Researcher: The target is an antibiotic biosynthesis monooxygenase from an endosymbiont of Galathealinum brachiosum.

Target sequence: MYAVIFTAERLVLDDEYNQTAEKMRTLAFEKYNCVDFQSLREGDKEITISYWKNLDDIHAWKQDKEHIQAQQSGRDKWYRHYDVKIVEILREYQEKRGSETEKRGSETY

Starting nanobody, numbered sequentially: QVQLQESGGGLVQAGGSLRLSCAASGSPVSLRYMTWYRQAPGKQREWVATMTTSGSIIYASSVEGRFTLSRDNAKNTVYLQMNSLKPEDTAVYYCNLRRGSERYWGQGTQVTVSS

Computed backbone of the complex, before any changes:
């Protein structure tokens, strides 16, 4: 499992930005097999994490013509700064509140 | 529990029009995130258009301006109006409903565009 971590400081909050961001998320999911996506915004800062099963899908996503155009618009008008990190998830686990019917404590490391 | 059924496919000449339907049945479910895909013989499945949870409609560049996605909530049905059809649009068209991490698929409907 891989993640792409995008961190940015935004200059402009407009409808074109929001529409482009929604389109890019849709392309990642529907065209390039992105598994999951999380985005948080606080003031001018944005952190977006996308999750992927393999690097080939990330590479295909980066080469998408519409994605390249969106990144250019980001450099030209939407972002003061941004960075991208591609990471491998070495270990993951999750805890869910409210799963009350599930048996507990039968598996230990 | 959700079942999807596509209809409206057929044979049409280039430049013609078709309207595909995707009717949902089974347990009550929101038609908030609905996608059309297509697959031509020997090719990978291609994304066509999505109606997102926000109600925005997003098209693949190959169909934008020619295809229109719409929804009739009273009938639990999503429509794909296909205008100015080209031979390259020949494929089996599938609708897909996304609900959280789950996806529900229809069986597909054949669209054939002759030159």
């Amino acid at each position: 499992m891989y993640a792409v971590i995008f961190t940015a400081e935004r200059l402009v909050l407009d409808d074109e930005y929001n529409q482009t961001a929604e389109k890019m998320r849709t392309l990642a999911f529907e065209k390039y097999n992105c598994v999951d996506f999380q985005s948080l915004r606080e003031g001018d800062k944005e952190i977006t994490i996308s999750y992927w099963k393999n690097l080939d899908d990330i590479h295909a996503w980066k080469q998408d013509k519409e994605h390249i155009q969106a990144q250019q618009s980001g450099r030209d008008k939407w972002y003061r700064h941004y960075d991208v990190k591609i990471v491998e998830i070495l270990r993951e686990y999750q805890e869910k509140r409210g799963s009350e019917t599930e048996k507990r404590g039968s598996e230990t490391y | 529990q959700v079942q999807l059924q596509e209809s409206g496919g057929g044979l049409v000449q280039a430049g013609g029009s078709l309207r595909l339907s995707c009717a949902a049945s089974g347990s009550p479910v929101s038609l908030r995130y609905m996608t059309w895909y297509r697959q031509a013989p020997g090719k990978q499945r291609e994304w066509v258009a999505t109606m997102t949870t926000s109600g925005s409609i997003i098209y693949a560049s190959s169909v934008e301006g020619r295809f229109t996605l719409s929804r009739d909530n009273a009938k639990n049905t999503v429509y794909l109006q296909m205008n100015s059809l080209k031979p390259e649009d020949t494929a089996v068209y599938y609708c897909n409903l996304r609900r959280g991490s789950e996806r529900y698929w229809g069986q597909g409907t054949q669209v054939t565009v002759s030159s």

Modeller: Every structure and binding effect here is computed, not measured.

Researcher: Neither Ser30 in the binder's CDR1 nor Ser101 in its CDR3 steadily touches the target. Do Ser30→Ile and Ser101→Thr reduce affinity?

Modeller: No, predicted affinity increases, and this becomes the parent sequence. Ile30 makes no steady contact, but Thr101 packs against target Asp36, perhaps helped by its extra methyl. The pose also shifts around target Glu30: binder Tyr33 loses its hold, while Arg98 gains a salt bridge, Tyr37 a backbone hydrogen bond and Thr50 a packing contact. Neither replacement can be credited alone.

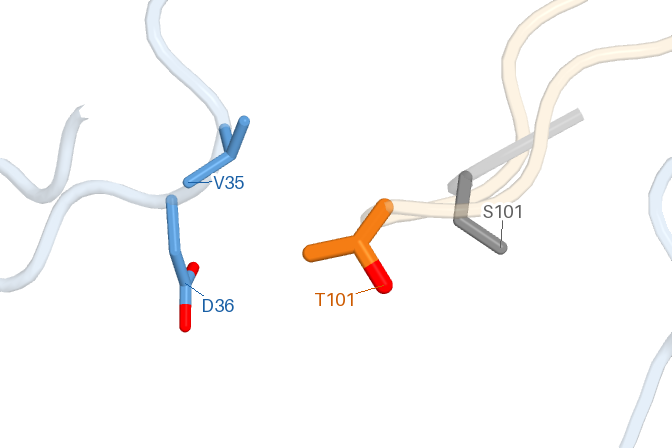
Ser101→Thr beside target Val35 and Asp36, with the old side chain gray, the new orange and target residues blue. Throughout, dashed lines are the polar contacts of just the one model drawn; a bond that most other predictions lack is treated as absent in the text.

Researcher: In CDR2, Ser56 hydrogen-bonds to target Glu22, and Ile58 lies against target Lys23 and Thr26. Imagine Ser56→Leu with Ile58→Leu. How does affinity compare?

Modeller: It is predicted to be higher, so both carry forward. The pose shifts, Leu56 packs against target Glu22 and Lys23, and Leu58 adds target Leu27 to its contacts. Even charged side chains have hydrocarbon stems, and covering these probably outweighs the lost hydrogen bond.

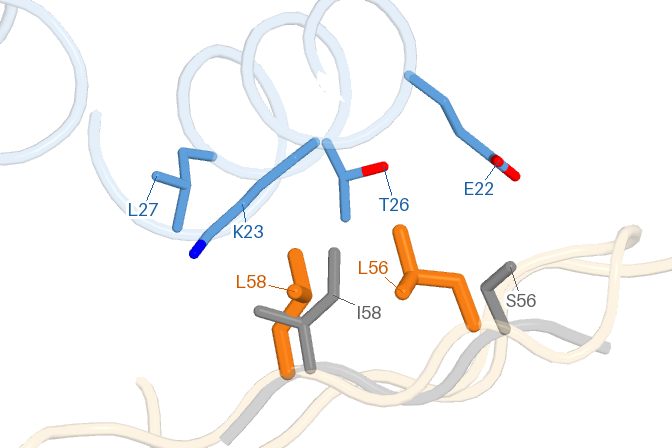
Ser56→Leu and Ile58→Leu with target Glu22, Lys23, Thr26 and Leu27.

Researcher: Ser54 in CDR2 hydrogen-bonds to target Glu22, and Arg103 in CDR3 bonds to target Glu30 and the Phe29 backbone. Ser54→Arg, Leu56→Val, Thr101→Phe and Arg103→Ile: keep or toss?

Modeller: Toss; predicted binding worsens sharply, and no reliable pose emerges. Isoleucine cannot form Arg103's salt bridge, which may matter, though any of these replacements could contribute.

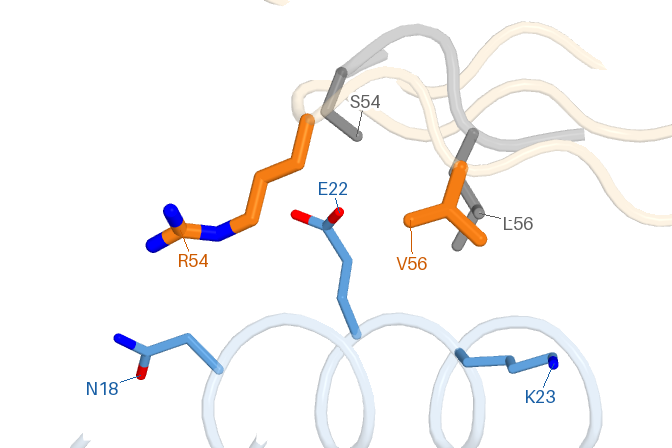
Ser54→Arg and Leu56→Val near target Asn18, Glu22 and Lys23.

Researcher: In CDR3, Asn96 grazes target Glu30, and Thr101 rests on target Asp36. Which way does binding move with Asn96→His and Thr101→Tyr?

Modeller: Steeply downward, in the prediction. His96 has no steady contact and Tyr101 only brushes Asp36. Binder Tyr33 regains target Glu30, but Arg103 loses its salt bridge and backbone hydrogen bond. The larger rings may unsettle CDR3.

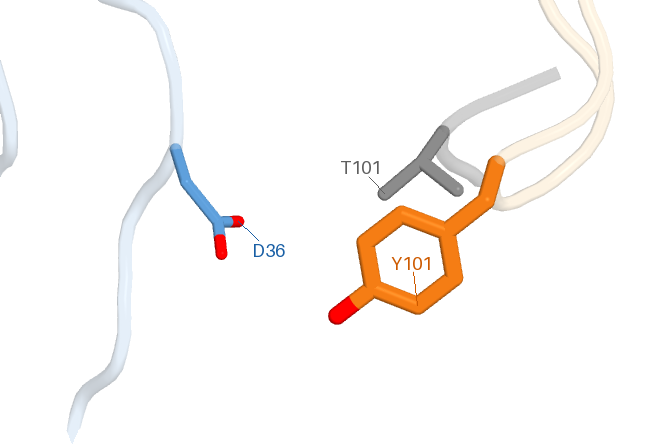
Thr101→Tyr beside target Asp36, with the old binder overlaid on the new pose.

Researcher: Thr35 in CDR1 only skims target Glu30. Does Thr35→Ile, together with Thr101→Leu beside target Asp36, reduce affinity?

Modeller: Yes, predicted affinity falls greatly. Ile35 and Leu101 pack against those respective residues, while binder Leu58 loses target Leu27. The contacts hardly explain so large a drop, though greasy side chains may be poor neighbours for carboxylates.

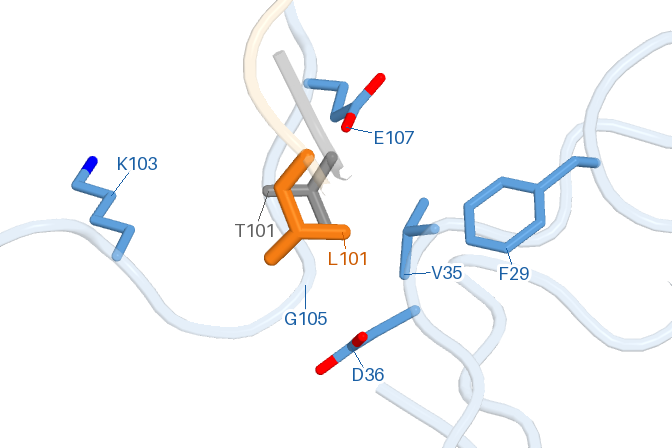
Thr101→Leu near target Phe29, Val35 and Asp36.

Researcher: Arg98 in CDR3 packs against target Phe29 and pairs with Glu30. Imagine Arg98→Ser with Thr35→Met, plus Leu56→Ile and Leu58→Phe along the target helix. How does that compare?

Modeller: Predicted affinity is much lower, and the binder's placement is uncertain. Serine has neither arginine's reach nor its charge, a plausible cost, although the other replacements cloud the cause.

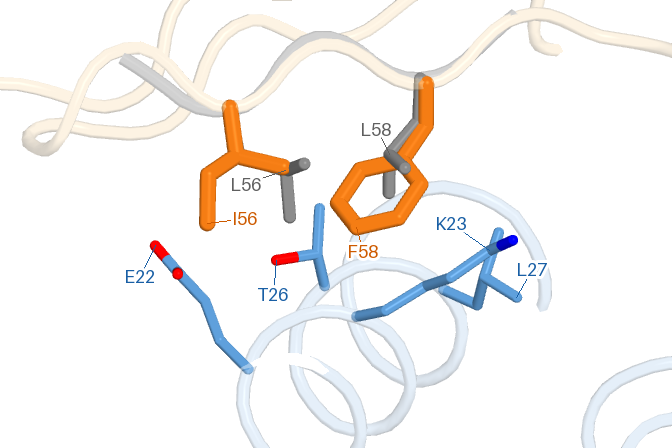
Leu56→Ile and Leu58→Phe, overlaid on the parent pose, with target Glu22, Lys23, Thr26 and Leu27.

Researcher: Thr52 in CDR2 hydrogen-bonds to target Glu22 and touches Thr26. Thr52→Lys, Ser54→Arg, Leu58→Tyr and Thr101→Asn: keep or toss?

Modeller: Toss; modelled binding is far worse, without a dependable pose. Positive charges near target Glu22 look attractive, but long side chains may not fit where short hydroxyl-bearing ones reach it.

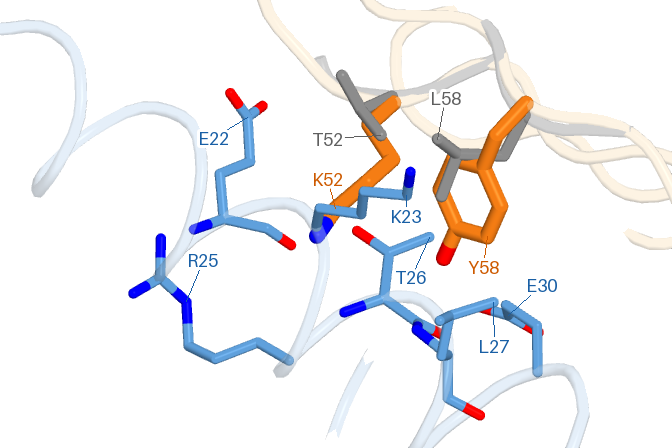
Thr52→Lys and Leu58→Tyr, overlaid on the parent pose, along target Glu22, Lys23, Thr26 and Leu27.

Researcher: Thr52 and Leu56 both contact target Glu22. Which direction does binding take with Thr52→Val and Leu56→Val?

Modeller: Downward: predicted binding deteriorates. Val52 keeps target Thr26 and Val56 keeps Lys23, but both lose Glu22. Valine mimics threonine's shape without its hydroxyl and is shorter than leucine, so lost hydrogen bonding and lost packing may both count.

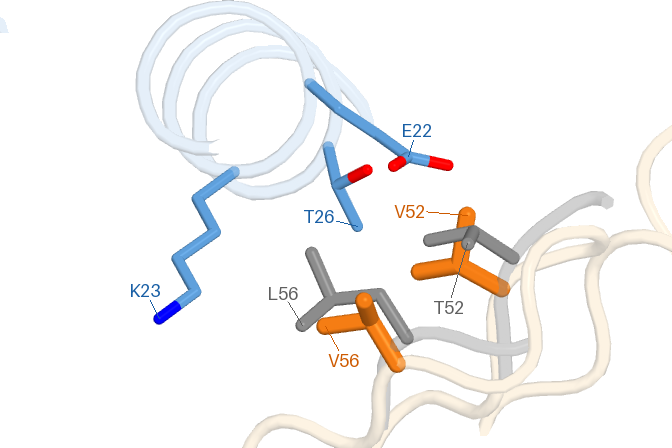
Thr52→Val and Leu56→Val with target Glu22, Lys23 and Thr26.

Researcher: Ser54 bonds to target Glu22, and Arg98 to target Glu30. Do Ser54→Met and Arg98→Leu reduce affinity?

Modeller: Yes, predicted affinity drops heavily, with no trustworthy pose. Each glutamate is offered a nonpolar side chain in place of a polar partner, which is the likely trouble.

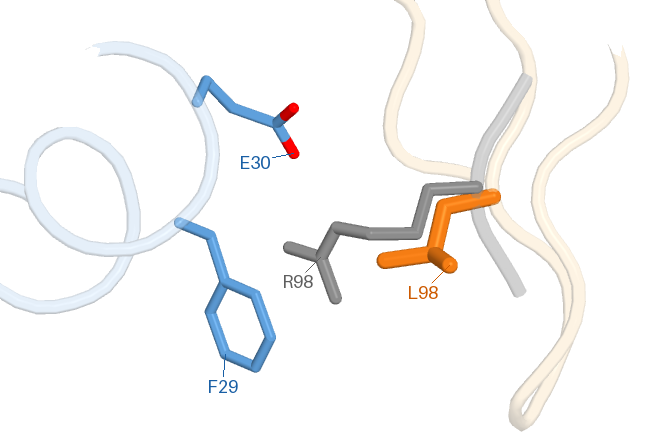
Arg98→Leu, overlaid on the parent pose, beside target Phe29 and Glu30.

Researcher: Imagine changing only CDR3, with Arg98→Ile at target Phe29 and Glu30, and Thr101→Val at target Asp36. How does affinity compare?

Modeller: It is computed to be far lower, and the complex is poorly defined. Valine preserves threonine's size, so I suspect the missing salt bridge, but the hydroxyl could matter too.

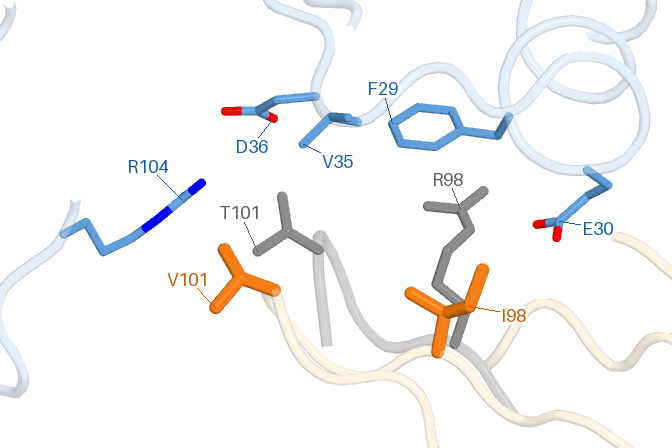
Arg98→Ile and Thr101→Val, overlaid on the parent pose, near target Phe29, Glu30 and Asp36.

Researcher: Next come Ser54→Asp, Leu56→Phe and Leu58→Ile along the target's Glu22 to Leu27 stretch, with Arg103→Lys at its Phe29 and Glu30. Keep or toss?

Modeller: Toss; predicted binding suffers badly, and no clear pose results. Aspartate could repel target Glu22, while lysine keeps arginine's charge but offers fewer hydrogen-bonding options.

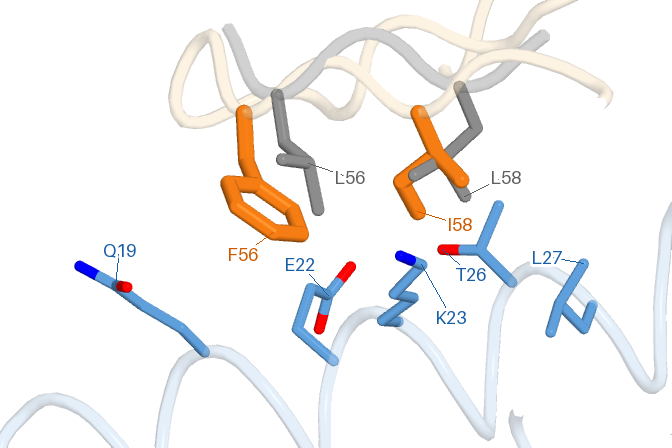
Leu56→Phe and Leu58→Ile with target Glu22, Lys23, Thr26 and Leu27.

Researcher: Tyr33 in CDR1 only brushes target Thr26 and Glu30. Which way does binding go with Tyr33→Leu, Ser54→Lys, Leu56→Phe and Arg98→Leu?

Modeller: Far downward in the model, with no credible placement. Arg98's salt bridge is again impossible, and the side chains facing target Glu22 grow, so several causes are plausible.

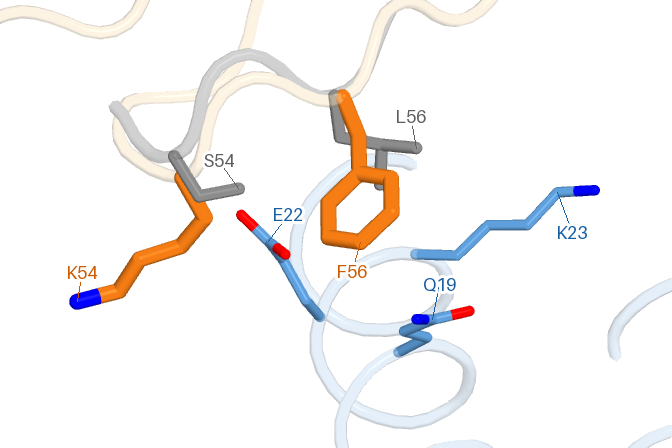
Ser54→Lys and Leu56→Phe, overlaid on the parent pose, near target Gln19, Glu22 and Lys23.

Researcher: Tyr33 and Thr35 border target Glu30, while Thr52 and Leu56 contact target Glu22. Do Tyr33→Lys, Thr35→Arg, Thr52→Lys and Leu56→Tyr reduce affinity?

Modeller: Yes, predicted affinity plunges, and the pose is unresolved. Added positive charge may crowd a site where binder Arg98 and Arg103 already pair with target Glu30.

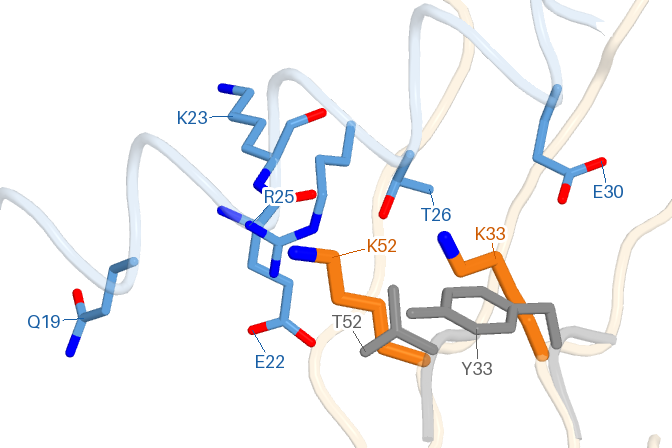
Tyr33→Lys and Thr52→Lys, overlaid on the parent pose, with target Glu22, Thr26 and Glu30.

Researcher: Thr52 and Leu58 both rest on target Thr26. Imagine Thr52→Pro with Leu58→Val. How does that compare?

Modeller: Expected affinity is much lower, with no convincing pose. Proline lacks a hydroxyl for target Glu22 and may distort CDR2, while valine may fall short of target Leu27.

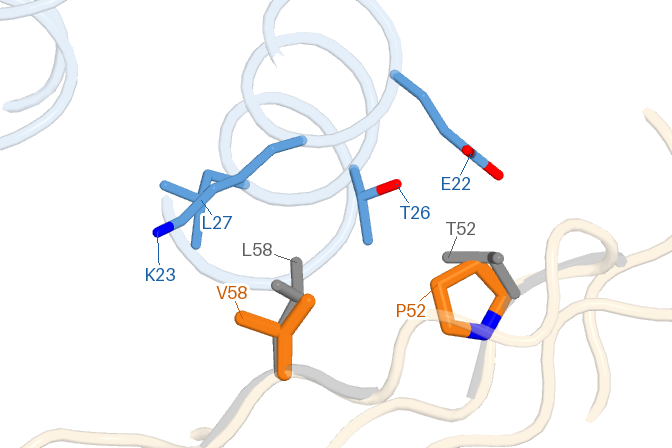
Thr52→Pro and Leu58→Val, overlaid on the parent pose, with target Glu22, Thr26 and Leu27.

Researcher: Leu56 and Leu58 together cover target Glu22, Lys23, Thr26 and Leu27. Leu56→Tyr and Leu58→Ser: keep or toss?

Modeller: Toss; predicted binding is far weaker, and the binder finds no definite position. Serine is tolerated at 56, but at 58 it probably gives up too much nonpolar surface. The tyrosine may also fit poorly.

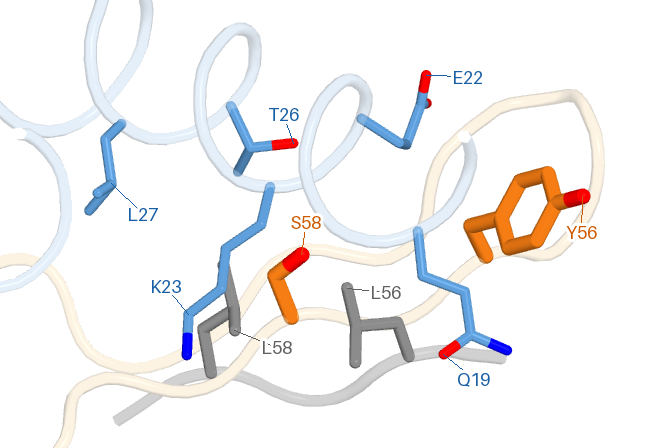
Leu56→Tyr and Leu58→Ser with target Glu22, Lys23, Thr26 and Leu27.

Researcher: In CDR1, Leu31 and Arg32 have no steady target contact, and Tyr33 grazes target Thr26 and Glu30. Which way does binding move with Leu31→Gly, Arg32→Lys and Tyr33→Ser, plus Thr52→Ser at target Glu22 and Thr26?

Modeller: Upward: predicted binding improves, making this the parent sequence. Ser33 hydrogen-bonds to target Glu30, and Ser52 retains threonine's contacts. Gly31 and Lys32 still make no steady contact. A compact hydroxyl may reach Glu30 more easily in this pose, though the design doesn't isolate that effect.

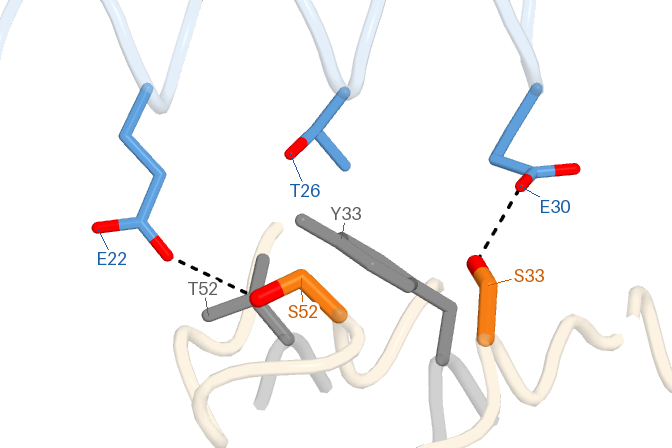
Tyr33→Ser and Thr52→Ser with target Glu22, Thr26 and Glu30.

Researcher: Leu58 packs against target Lys23, Thr26 and Leu27, and Arg103 holds target Phe29 and Glu30. Do Leu58→Gln and Arg103→Val reduce affinity?

Modeller: Yes, predicted affinity decreases greatly. The binder adopts a different pose, with Gln58 against target Ser39 and Val103 lacking any steady partner. Losing both a hydrophobic and a charged anchor probably undoes the original arrangement.

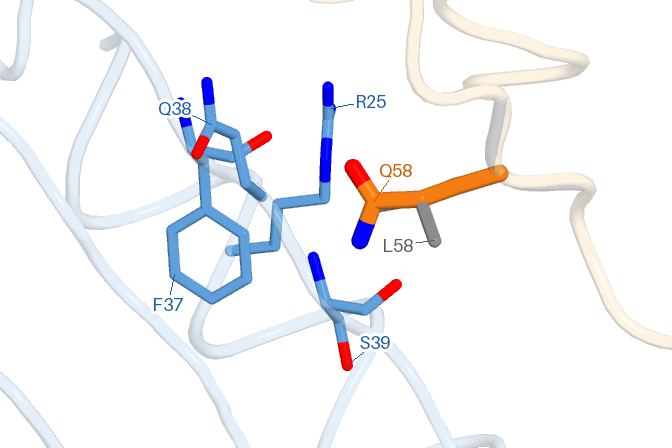
Leu58→Gln near target Arg25, Phe37, Gln38 and Ser39, with the old binder overlaid on the new pose.

Researcher: Thr50 in CDR2 sits against target Thr26 and Glu30. Imagine Thr50→Tyr, with Arg98→Met at target Phe29 and Glu30. How does affinity compare?

Modeller: Predicted affinity is far lower, with no secure pose. Tyrosine may be too bulky here, and methionine offers much of arginine's length but none of its charge.

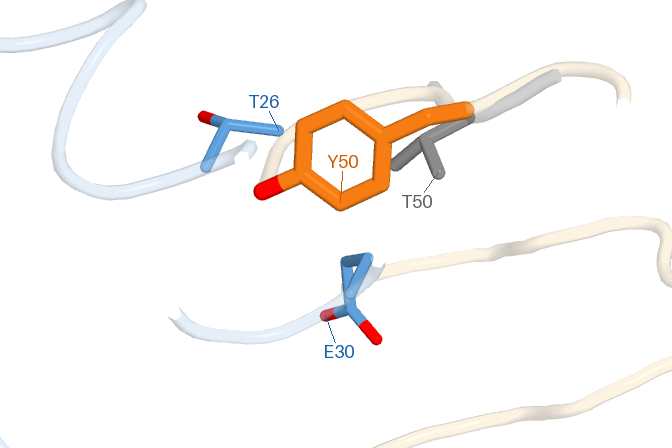
Thr50→Tyr, overlaid on the parent pose, beside target Thr26 and Glu30.

Researcher: Which design is best overall?

Modeller: The one combining Ser30→Ile, Leu31→Gly, Arg32→Lys, Tyr33→Ser, Thr52→Ser, Ser56→Leu, Ile58→Leu and Ser101→Thr. Its predicted binding is far better than the starting nanobody's, with moderate confidence in the interface.

Final sequence: QVQLQESGGGLVQAGGSLRLSCAASGSPVIGKSMTWYRQAPGKQREWVATMSTSGLILYASSVEGRFTLSRDNAKNTVYLQMNSLKPEDTAVYYCNLRRGTERYWGQGTQVTVSS

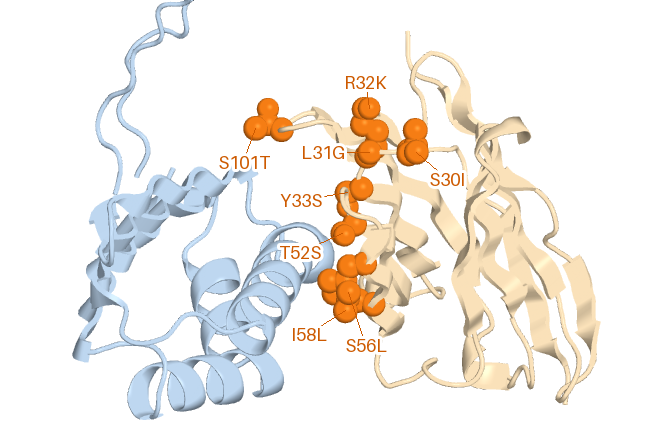
The final complex, with the target pale blue, the binder pale orange and side chains differing from the start as orange spheres.

Researcher: What does this target want from a binder?

Modeller: The predictions favor polar partners for its helical glutamates, with nonpolar packing between them. Target Glu30 takes salt bridges from binder Arg98 and Arg103, which also engage target Phe29, and hydrogen bonds from Ser33 and framework Tyr37. Target Glu22 favors small hydroxyl-bearing side chains at binder positions 52 and 54. Binder Leu56, Leu58, Thr50 and framework Trp47 cover the helix from target Glu22 to Lys31, while Thr101 rests on target Asp36.

The predictions disfavor replacing either arginine, losing those hydroxyls, moving away from the leucines, or adding long charged or aromatic side chains at the compact positions. Because replacements always come in groups, these preferences are inferences from the overall pattern.